The target is a cytochrome c oxidase subunit from Basidiomycota, or possibly one domain of it.

Target sequence: MSDSSEQKSYTLQTASFDARFPNQNQTKHCWQNYVDYHRCINAKGEDFVPCKQFFRAYNSLCPNEWIAKWDEQRESNSFPASLEP

Starting antibody Fv, with VH and VL each numbered sequentially: VH: EVQLVQSGAEVKKPGSSVKVSCKASGGNFRYDVISWVRQAPGQGLEWMGVILVKRGTTNYAQKFQGRVTITADESTSTAYMELSSLRSEDTAVYYCARRLLGKFEPPGIYWGQGTLVTVSS VL: NFMLTQPHSVSESPGKTVTISCTRSSGKIEYSSVQWYQQRPGSAPTTVIYENNKRPSGVPDRFSGSIDSSSNSASLTISGLKTEDEADYYCQSLLLSRLITVFGGGTKLTVL

Here is the predicted structure of the unmutated complex.
């Protein structure tokens, strides 16, 4: 979560809305779906059909650079959130 | 309409390489997972590898590691499979298959028509 | 990783029902995403079932898929068999997180 908001946040503190990113829900959806995918497959299995909805969502919504970073963090046990179900 | 059209049949000599193309139409190629599968005469389907187009990430079956390269070109909506160091055992029909994974696309798996590659000694 | 095992062949008469099994060697089938492909001689495979039990548009409802946790298997059931159903049938699973595809060995269906 922190990586995505920090990467794109250059709006002055006094602004409540960043016009350069008019849909902040897409950033939240990217992170939420990435985490939910990995929690789902950890709980159910890698090819469990209901988990795929989260993969479809984060693959579409997330920049490749964020996914690559998060994949690396998971592989090195440095991911910043719990992926336990 | 979702389609995959593959390049035409090829005859190759042992030791050479072949590159088969798979052009997609319909759906959104960027979010596809493209698999390459071959079938030797009288045999079952044998998975060779796969690419996640958006990320360019590939994985290859161990049998083909070091000989197969799978790529995708988003600008032409075309995936490629190149198999090097061909042997007579590589004579087969080569298929691509696309799995649509775009968030707003109807789910499904669609097959190309196949490409016969004959390796003659 | 795991294997998917299918019977080599099955046969049944027109109008009857046939079931083709697909047994997973390790891990639980109920956590699987199983596809079924039909391949007629000389033709490319076509998808008849995806995600365990869903039919693509144009596939008749006499084709159905199911999962049985007690035998750790998936099944393709074809009711009201027609001679045109004579084909090879493959089950398949994709491990999306690792981009690994597993195919069953295929089953030849003969309609007598």
């Amino acid at each position: 979560m922190s990586d995505s908001s920090e990467q794109k946040s250059y709006t002055l503190q006094t602004a409540s809305f960043d016009a350069r990113f008019p849909n902040q829900n897409q950033t939240k959806h990217c992170w939420q779906n990435y985490v939910d995918y990995h929690r789902c497959i950890n709980a159910k299995g890698e090819d469990f059909v209901p988990c795929k909805q989260f993969f479809r969502a984060y693959n579409s919504l997330c920049p490749n650079e964020w996914i690559a970073k998060w994949d690396e963090q998971r592989e090195s046990n440095s991911f910043p959130a719990s992926l336990e179900p | 309409e979702v389609q995959l059209v593959q390049s035409g049949a090829e005859v190759k000599k042992p030791g050479s390489s072949v590159k088969v193309s798979c052009k997609a139409s319909g759906g959104n190629f960027r979010y596809d997972v493209i698999s390459w599968v071959r079938q030797a005469p009288g045999q079952g389907l044998e998975w060779m590898g796969v690419i996640l187009v958006k990320r360019g990430t590939t994985n290859y079956a161990q049998k083909f590691q070091g000989r197969v390269t799978i790529t995708a070109d988003e600008s032409t909506s075309t995936a490629y499979m190149e198999l090097s160091s061909l042997r007579s055992e590589d004579t087969a029909v080569y298929y691509c298959a696309r799995r649509l994974l775009g968030k707003f696309e109807p789910p499904g798996i669609y097959w190309g028509q196949g490409t016969l590659v004959t390796v003659s000694s | 990783n795991f294997m998917l095992t299918q019977p080599h062949s099955v046969s049944e008469s027109p109008g009857k029902t046939v079931t083709i099994s697909c047994t997973r060697s390790s891990g639980k089938i109920e956590y699987s995403s199983v596809q079924w492909y039909q391949q007629r001689p000389g033709s490319a495979p076509t998808t008849v079932i995806y995600e365990n039990n869903k039919r693509p548009s144009g596939v008749p409802d006499r084709f159905s898929g199911s999962i049985d946790s007690s035998s750790n298997s998936a099944s393709l059931t074809i009711s009201g068999l027609k001679t045109e159903d004579e084909a090879d049938y493959y089950c398949q699973s994709l491990l999306l997180s690792r981009l690994i595809t597993v195919f069953g060995g295929g089953t030849k269906l003969t309609v007598l």

All structures and changes in binding described here are computational predictions, and none has been confirmed by measurement.

## Candidate 1: VH R30Q

After VH R30Q, the binder is predicted to show a large loss in affinity relative to the starting design, which remains the baseline. The arginine, in CDR-H1, only grazes target N64, and the glutamine variant cannot be placed on the target with confidence. So slight a contact does not explain so large a loss.

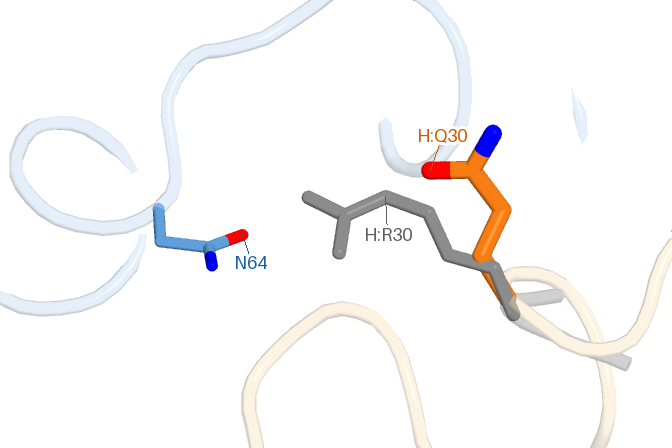
VH R30Q near target N64, with the old side chain in gray, the new one in orange and the target in blue. These views use one predicted model apiece and draw its polar contacts as dashes; the text goes by what most predictions agree on, which may be fewer bonds.

## Candidate 2: VL L94I

The binder bearing VL L94I is expected to engage the target less tightly than the baseline does. This CDR-L3 leucine lies just within reach of target D47 and K52, and no reliable pose emerges with isoleucine. Branching closer to the backbone may disturb the loop, although the contacts offer no clear cause. Leucine stays.

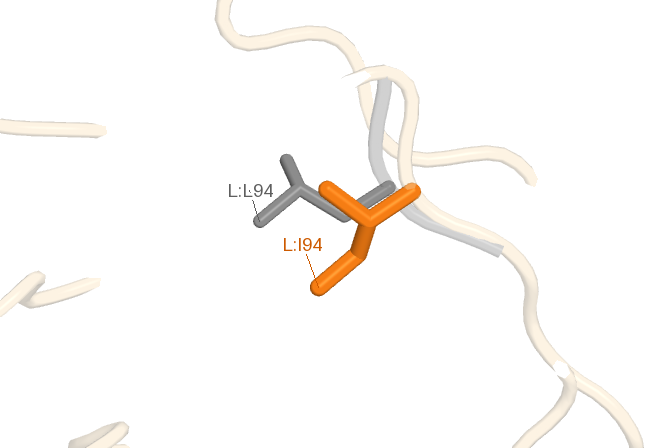
VL L94I, with no target residue near enough to be drawn.

## Candidate 3: VH K54S/K103E

The VH K54S/K103E change is predicted to hurt binding severely. In CDR-H2, VH K54 hydrogen-bonds to the backbone of target N59 and C62, bonds to N64, and packs against both asparagines. VH K103, in CDR-H3, merely brushes target R56, S60 and L61. Serine is probably too short to sustain the first lysine's network, but the variant's pose is uncertain and the two effects cannot be separated. Neither mutation is kept.

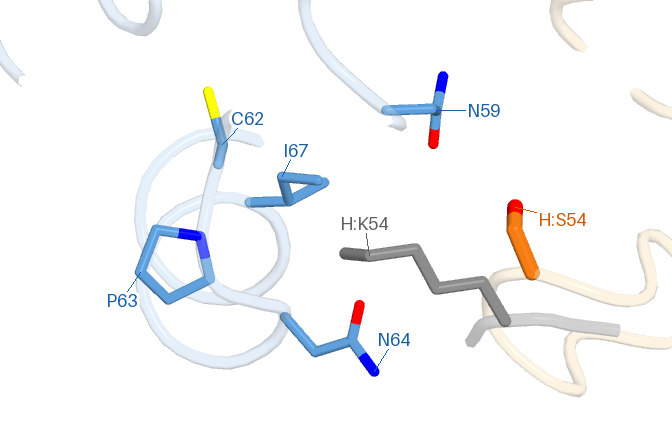
VH K54S beside target N59, C62, P63, N64 and I67.

## Candidate 4: VH L101M

After VH L101M, the binder shows a computed gain in affinity over the baseline. Like leucine, the CDR-H3 methionine rests against F55 and R56 on a target helix. Nearby, VH K103 gains a backbone hydrogen bond to target S60, and VH P107 now meets R56. The longer, more flexible side chain may let the whole loop settle more closely against the helix. This candidate becomes the baseline.

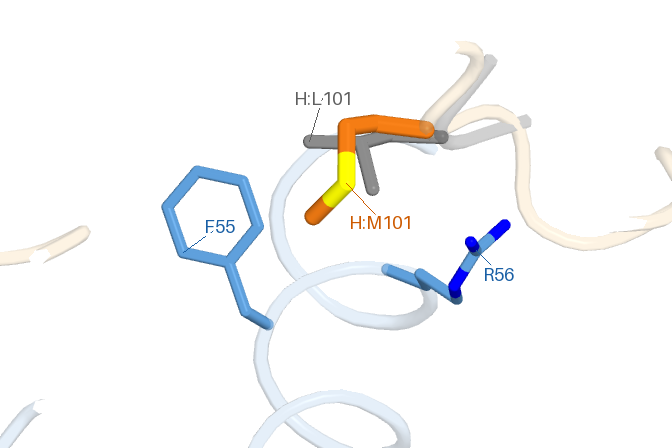
VH L101M with target F55 and R56.

## Candidate 5: VL N52D

The binder bearing VL N52D is modelled as engaging the target far less tightly than the baseline does. The CDR-L2 asparagine has only a glancing contact with target V49. Aspartate makes no lasting contact, and the hydrogen bond from VL S93 to target D47 disappears. A negative charge with no positive partner may be costly near this acidic stretch of the target, and the mutation is dropped.

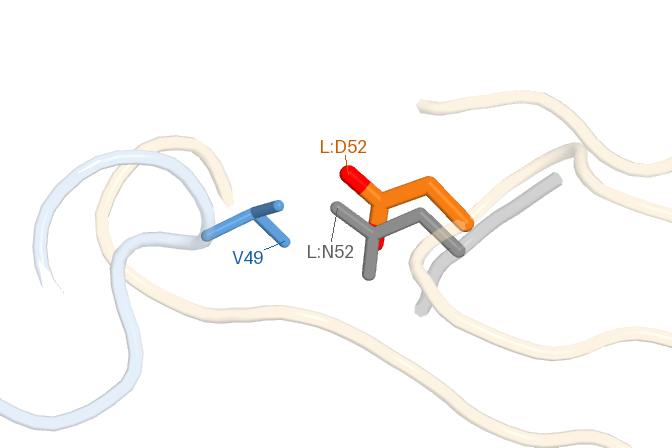
VL N52D near target V49.

## Candidate 6: VH L100E/VL S32H

The VH L100E/VL S32H change is expected to hurt binding greatly. VH L100, in CDR-H3, makes a backbone hydrogen bond to target R56, while VL S32, in CDR-L1, skims target D47 and V49. The double mutant has no dependable pose. Charging a hydrophobic position could unsettle one loop, and an imidazole ring could crowd the other, but neither effect is isolated. The baseline stands.

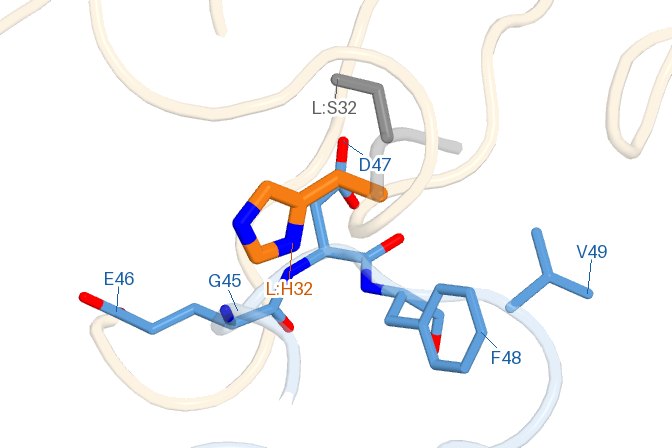
VL S32H laid onto the earlier design's pose, beside target G45 to V49.

## Candidate 7: VH R55H

After VH R55H, predicted affinity falls far below that of the baseline. The CDR-H2 arginine lies against target I67 and forms a salt bridge with D71, whereas the histidine variant cannot be confidently positioned. Being shorter and mostly uncharged at neutral pH, histidine probably cannot supply the same reach or ion pair. Arginine is retained.

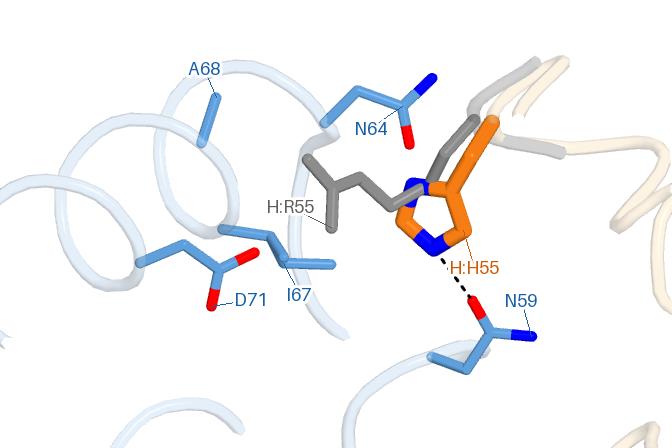
VH R55H among target N59, N64, I67, A68 and D71.

## Candidate 8: VH L52G/VL Y31T

The binder bearing VH L52G/VL Y31T is predicted to hold the target much less tightly than the baseline does. VH L52, in CDR-H2, contacts target F55. VL Y31, in CDR-L1, lies against target K44 and F48 and shares a backbone hydrogen bond with the latter. The variant's pose is unresolved. Both mutations remove nonpolar surface, so either could contribute, and neither is carried forward.

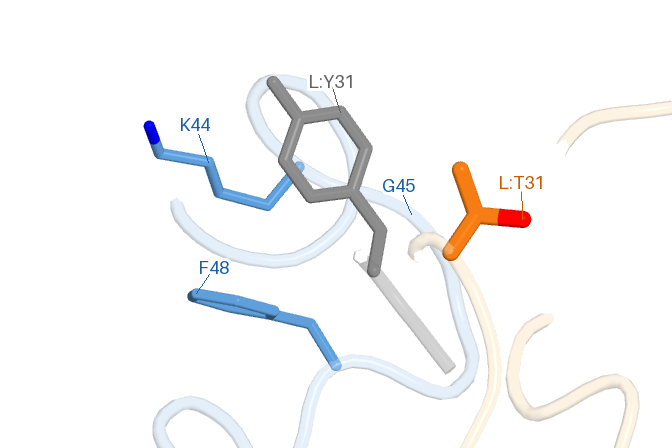
VL Y31T overlaid on the earlier design's pose, with target K44, G45 and F48.

## Candidate 9: VL S33D

The VL S33D change is computed to help binding. The CDR-L1 serine hydrogen-bonds to target K52, and aspartate turns this into a salt bridge. It keeps the backbone bonds and packing with target D47 and adds packing against V49 and K52, while VL L96 also comes to rest on K52. The new carboxylate sits close to the like charge of D47, but pairing with the lysine appears to outweigh that cost. The mutation joins VH L101M in the baseline.

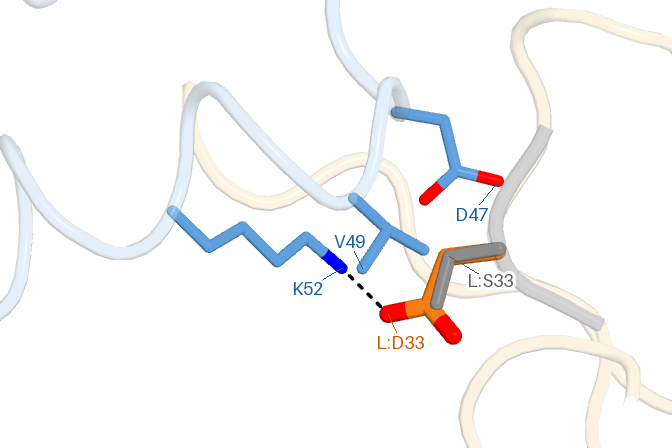
VL S33D with target D47, V49 and K52.

## Candidate 10: VH K54L/VL Y31E

After VH K54L/VL Y31E, the binder is expected to show a large loss in affinity relative to the baseline. Leucine preserves the packing against target N59 and N64 and the bond from its own backbone to N64, but loses the lysine's side-chain hydrogen bonds to N59, C62 and N64. Glutamate retains the tyrosine's contacts with target K44 and F48. The missing bonds are the more evident explanation, though a cost from the added acid cannot be excluded. Both mutations are discarded.

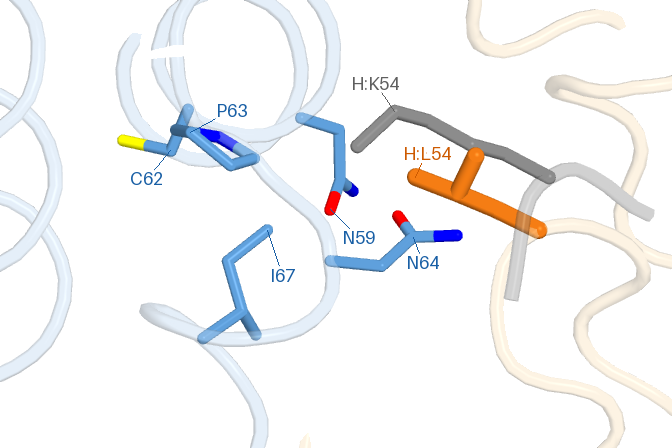
VH K54L beside target N59, C62, P63, N64 and I67.

## Candidate 11: VL Y31K

The binder bearing VL Y31K is predicted to engage the target about as tightly as the baseline does. Lysine keeps the packing against target K44 and F48 and the backbone bond to F48. Elsewhere, VH G102 gains a backbone hydrogen bond to target R56, and VL S97 loses its contact with target Y37. An aromatic ring therefore seems dispensable here, but without a gain the baseline keeps tyrosine.

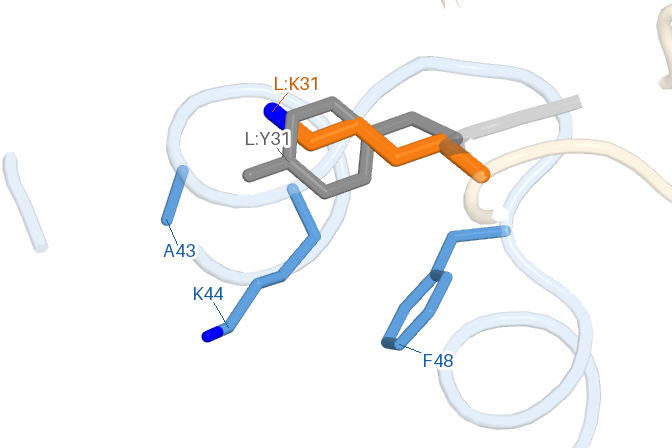
VL Y31K near target A43, K44 and F48.

## Candidate 12: VH K103L

The VH K103L change is roughly neutral for modelled binding. Lysine and leucine both lean on target A57, and the backbone bond from VH G102 to target R56 appears again. The positive charge seems unnecessary, which points toward VH K54S as the problem in candidate 3, although glutamate here could carry its own penalty. The baseline is unchanged.

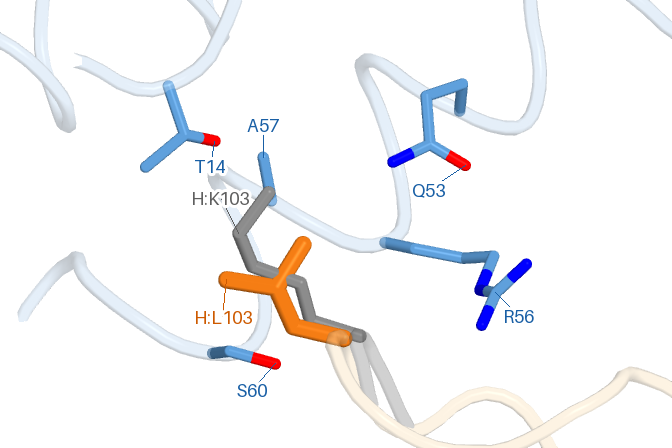
VH K103L among target T14, Q53, R56, A57 and S60.

## Candidate 13: VL L96R/S97D

After VL L96R/S97D, computed affinity drops steeply relative to the baseline. In CDR-L3, VL L96 packs against target K52 and F55, while VL S97 touches target Y37 and hydrogen-bonds to E46. No trustworthy pose is found for the variant. The old geometry would put arginine near K52 and aspartate near E46, so repulsion at either site is plausible. The pair is rejected.

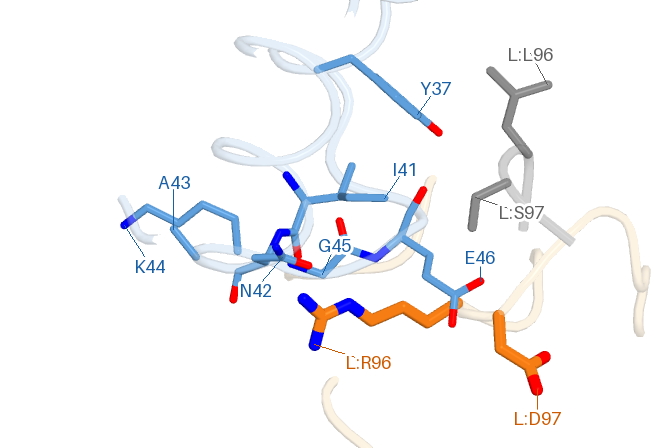
VL L96R/S97D laid onto the earlier design's pose, with target Y37 and I41 to E46.

## Candidate 14: VH L52S

The binder bearing VH L52S is expected to engage the target far less tightly than the baseline does. Leucine sits against target F55, whereas the small, polar serine finds no stable partner. This single mutation suggests that hydrophobic contact with the phenyl ring matters, consistent with the glycine variant in candidate 8. Leucine is kept.

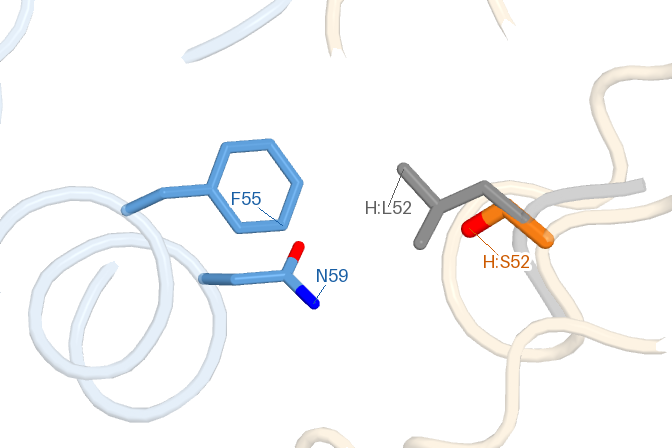
VH L52S with target F55 and N59.

## Candidate 15: VH G102Y/VL S32D

The VH G102Y/VL S32D change is predicted to hurt binding badly. Both original residues are small and make only marginal contact, VH G102 with target R56 and S60, and VL S32 with target D47 and V49. The variant cannot be placed reliably. Tyrosine might strain or crowd CDR-H3, and aspartate might repel D47, but their shares of the loss are unknown. Neither is adopted.

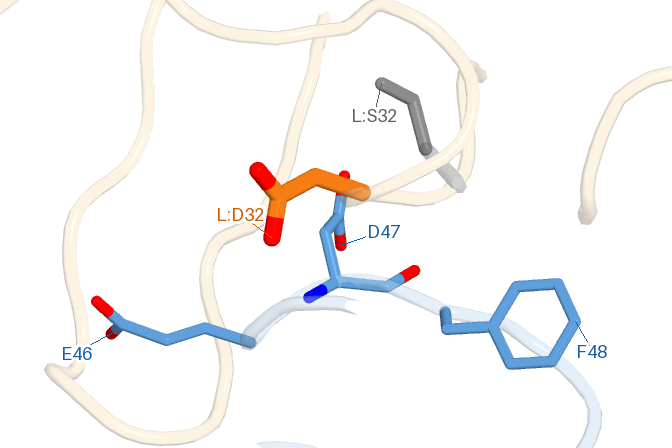
VL S32D overlaid on the earlier design's pose, beside target E46, D47 and F48.

## Candidate 16: VH R99E/VL L94F

After VH R99E/VL L94F, the binder shows a predicted gain in affinity over the baseline. In CDR-H3, VH R99 holds a positive charge close to target K52, and glutamate replaces that apposition with a salt bridge. VL F94 remains peripheral, just reaching target D47.

The surrounding contacts also shift. VH M101 gains packing with target K52, VH K103 meets L61, and VH G102 forms a backbone bond to R56. Meanwhile, VL D33 and VL L96 lose packing with target K52, as does VL S97 with Y37. Charge reversal is the more obvious explanation, but neither mutation is tested alone. Both enter the baseline.

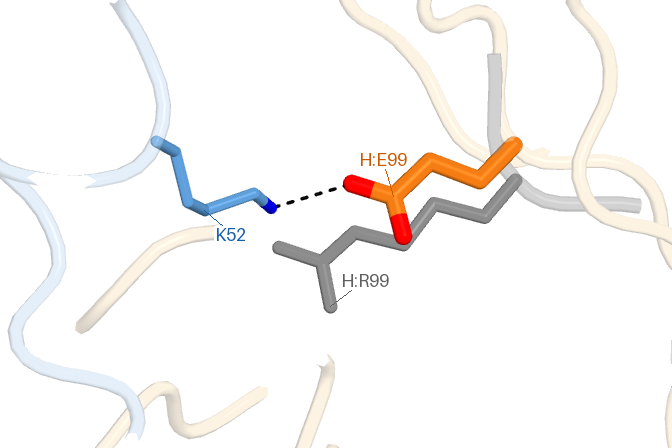
VH R99E with target K52.

## Candidate 17: VH Y31H

The binder bearing VH Y31H is modelled as holding the target about as tightly as the baseline does. Histidine keeps the CDR-H1 tyrosine's contact with target S60 and adds a backbone hydrogen bond to N59. VH R55 gains packing with target A68, VH E99 a salt bridge with R56, and VH M101 a backbone bond to N59. However, VH K54 loses a hydrogen bond to target N64, and VH L100 and VH G102 lose theirs to R56. These exchanges appear to cancel, and tyrosine stays.

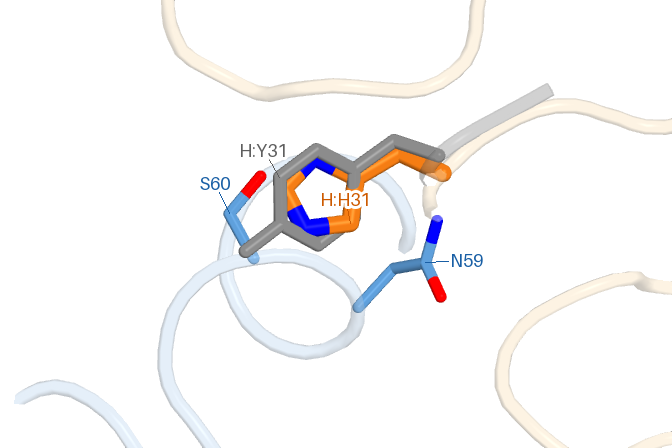
VH Y31H near target N59 and S60.

## Candidate 18: VL Y31F

The VL Y31F change is essentially neutral for predicted binding. Phenylalanine reproduces the packing against target K44 and F48 and the backbone bond to F48. Together with the lysine variant, this suggests that neither the hydroxyl nor the ring is required. The mutation is not carried forward.

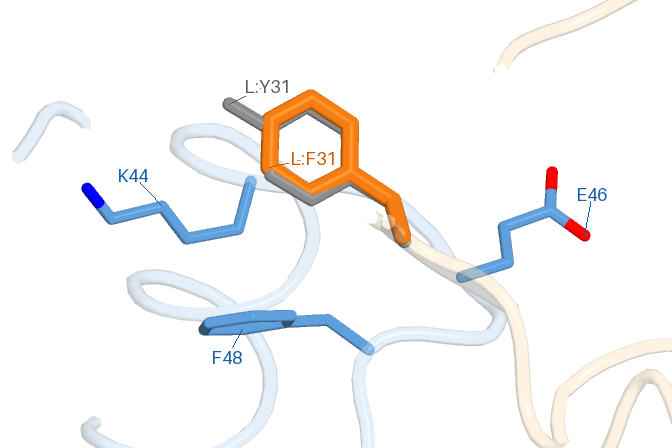
VL Y31F beside target K44, E46 and F48.

## The resulting design and the target's preferences

The best design is candidate 16, which carries VH R99E/L101M and VL S33D/L94F. It is predicted to bind far better than the starting design, and its interface is modelled with confidence.

Final sequence: VH: EVQLVQSGAEVKKPGSSVKVSCKASGGNFRYDVISWVRQAPGQGLEWMGVILVKRGTTNYAQKFQGRVTITADESTSTAYMELSSLRSEDTAVYYCARELMGKFEPPGIYWGQGTLVTVSS VL: NFMLTQPHSVSESPGKTVTISCTRSSGKIEYSDVQWYQQRPGSAPTTVIYENNKRPSGVPDRFSGSIDSSSNSASLTISGLKTEDEADYYCQSFLLSRLITVFGGGTKLTVL

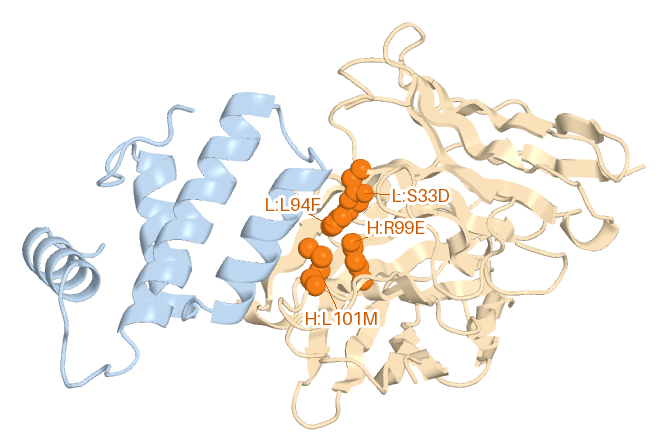
The whole final complex, with the target in pale blue, the binder in pale orange and the side chains that differ from the start as orange spheres.

The predictions favor acidic side chains around target K52, which forms salt bridges with VH E99, VL D33 and VL E51. Beside this site they favor hydrophobic cover for target F55, supplied by VH L52, VL L96 and a flexible methionine at VH 101, while the CDR-H3 backbone hydrogen-bonds to target R56 and S60. Long, basic side chains suit the flanks. VH K54 bonds to target N59, C62 and N64, VH R55 pairs with target D71, and VL R98, which is never varied, pairs with target E46.

There is more latitude at VL 31, which accepts lysine or phenylalanine, at VH 31, which accepts histidine, and at VH 103, which accepts leucine. The predictions disfavor shortening the basic residues of CDR-H2, shrinking VH L52, and probably adding acids near target E46 and D47 without a positive partner. They also favor retaining VH R30 and VL N52, whose sparse contacts give little warning of the computed cost of replacing them.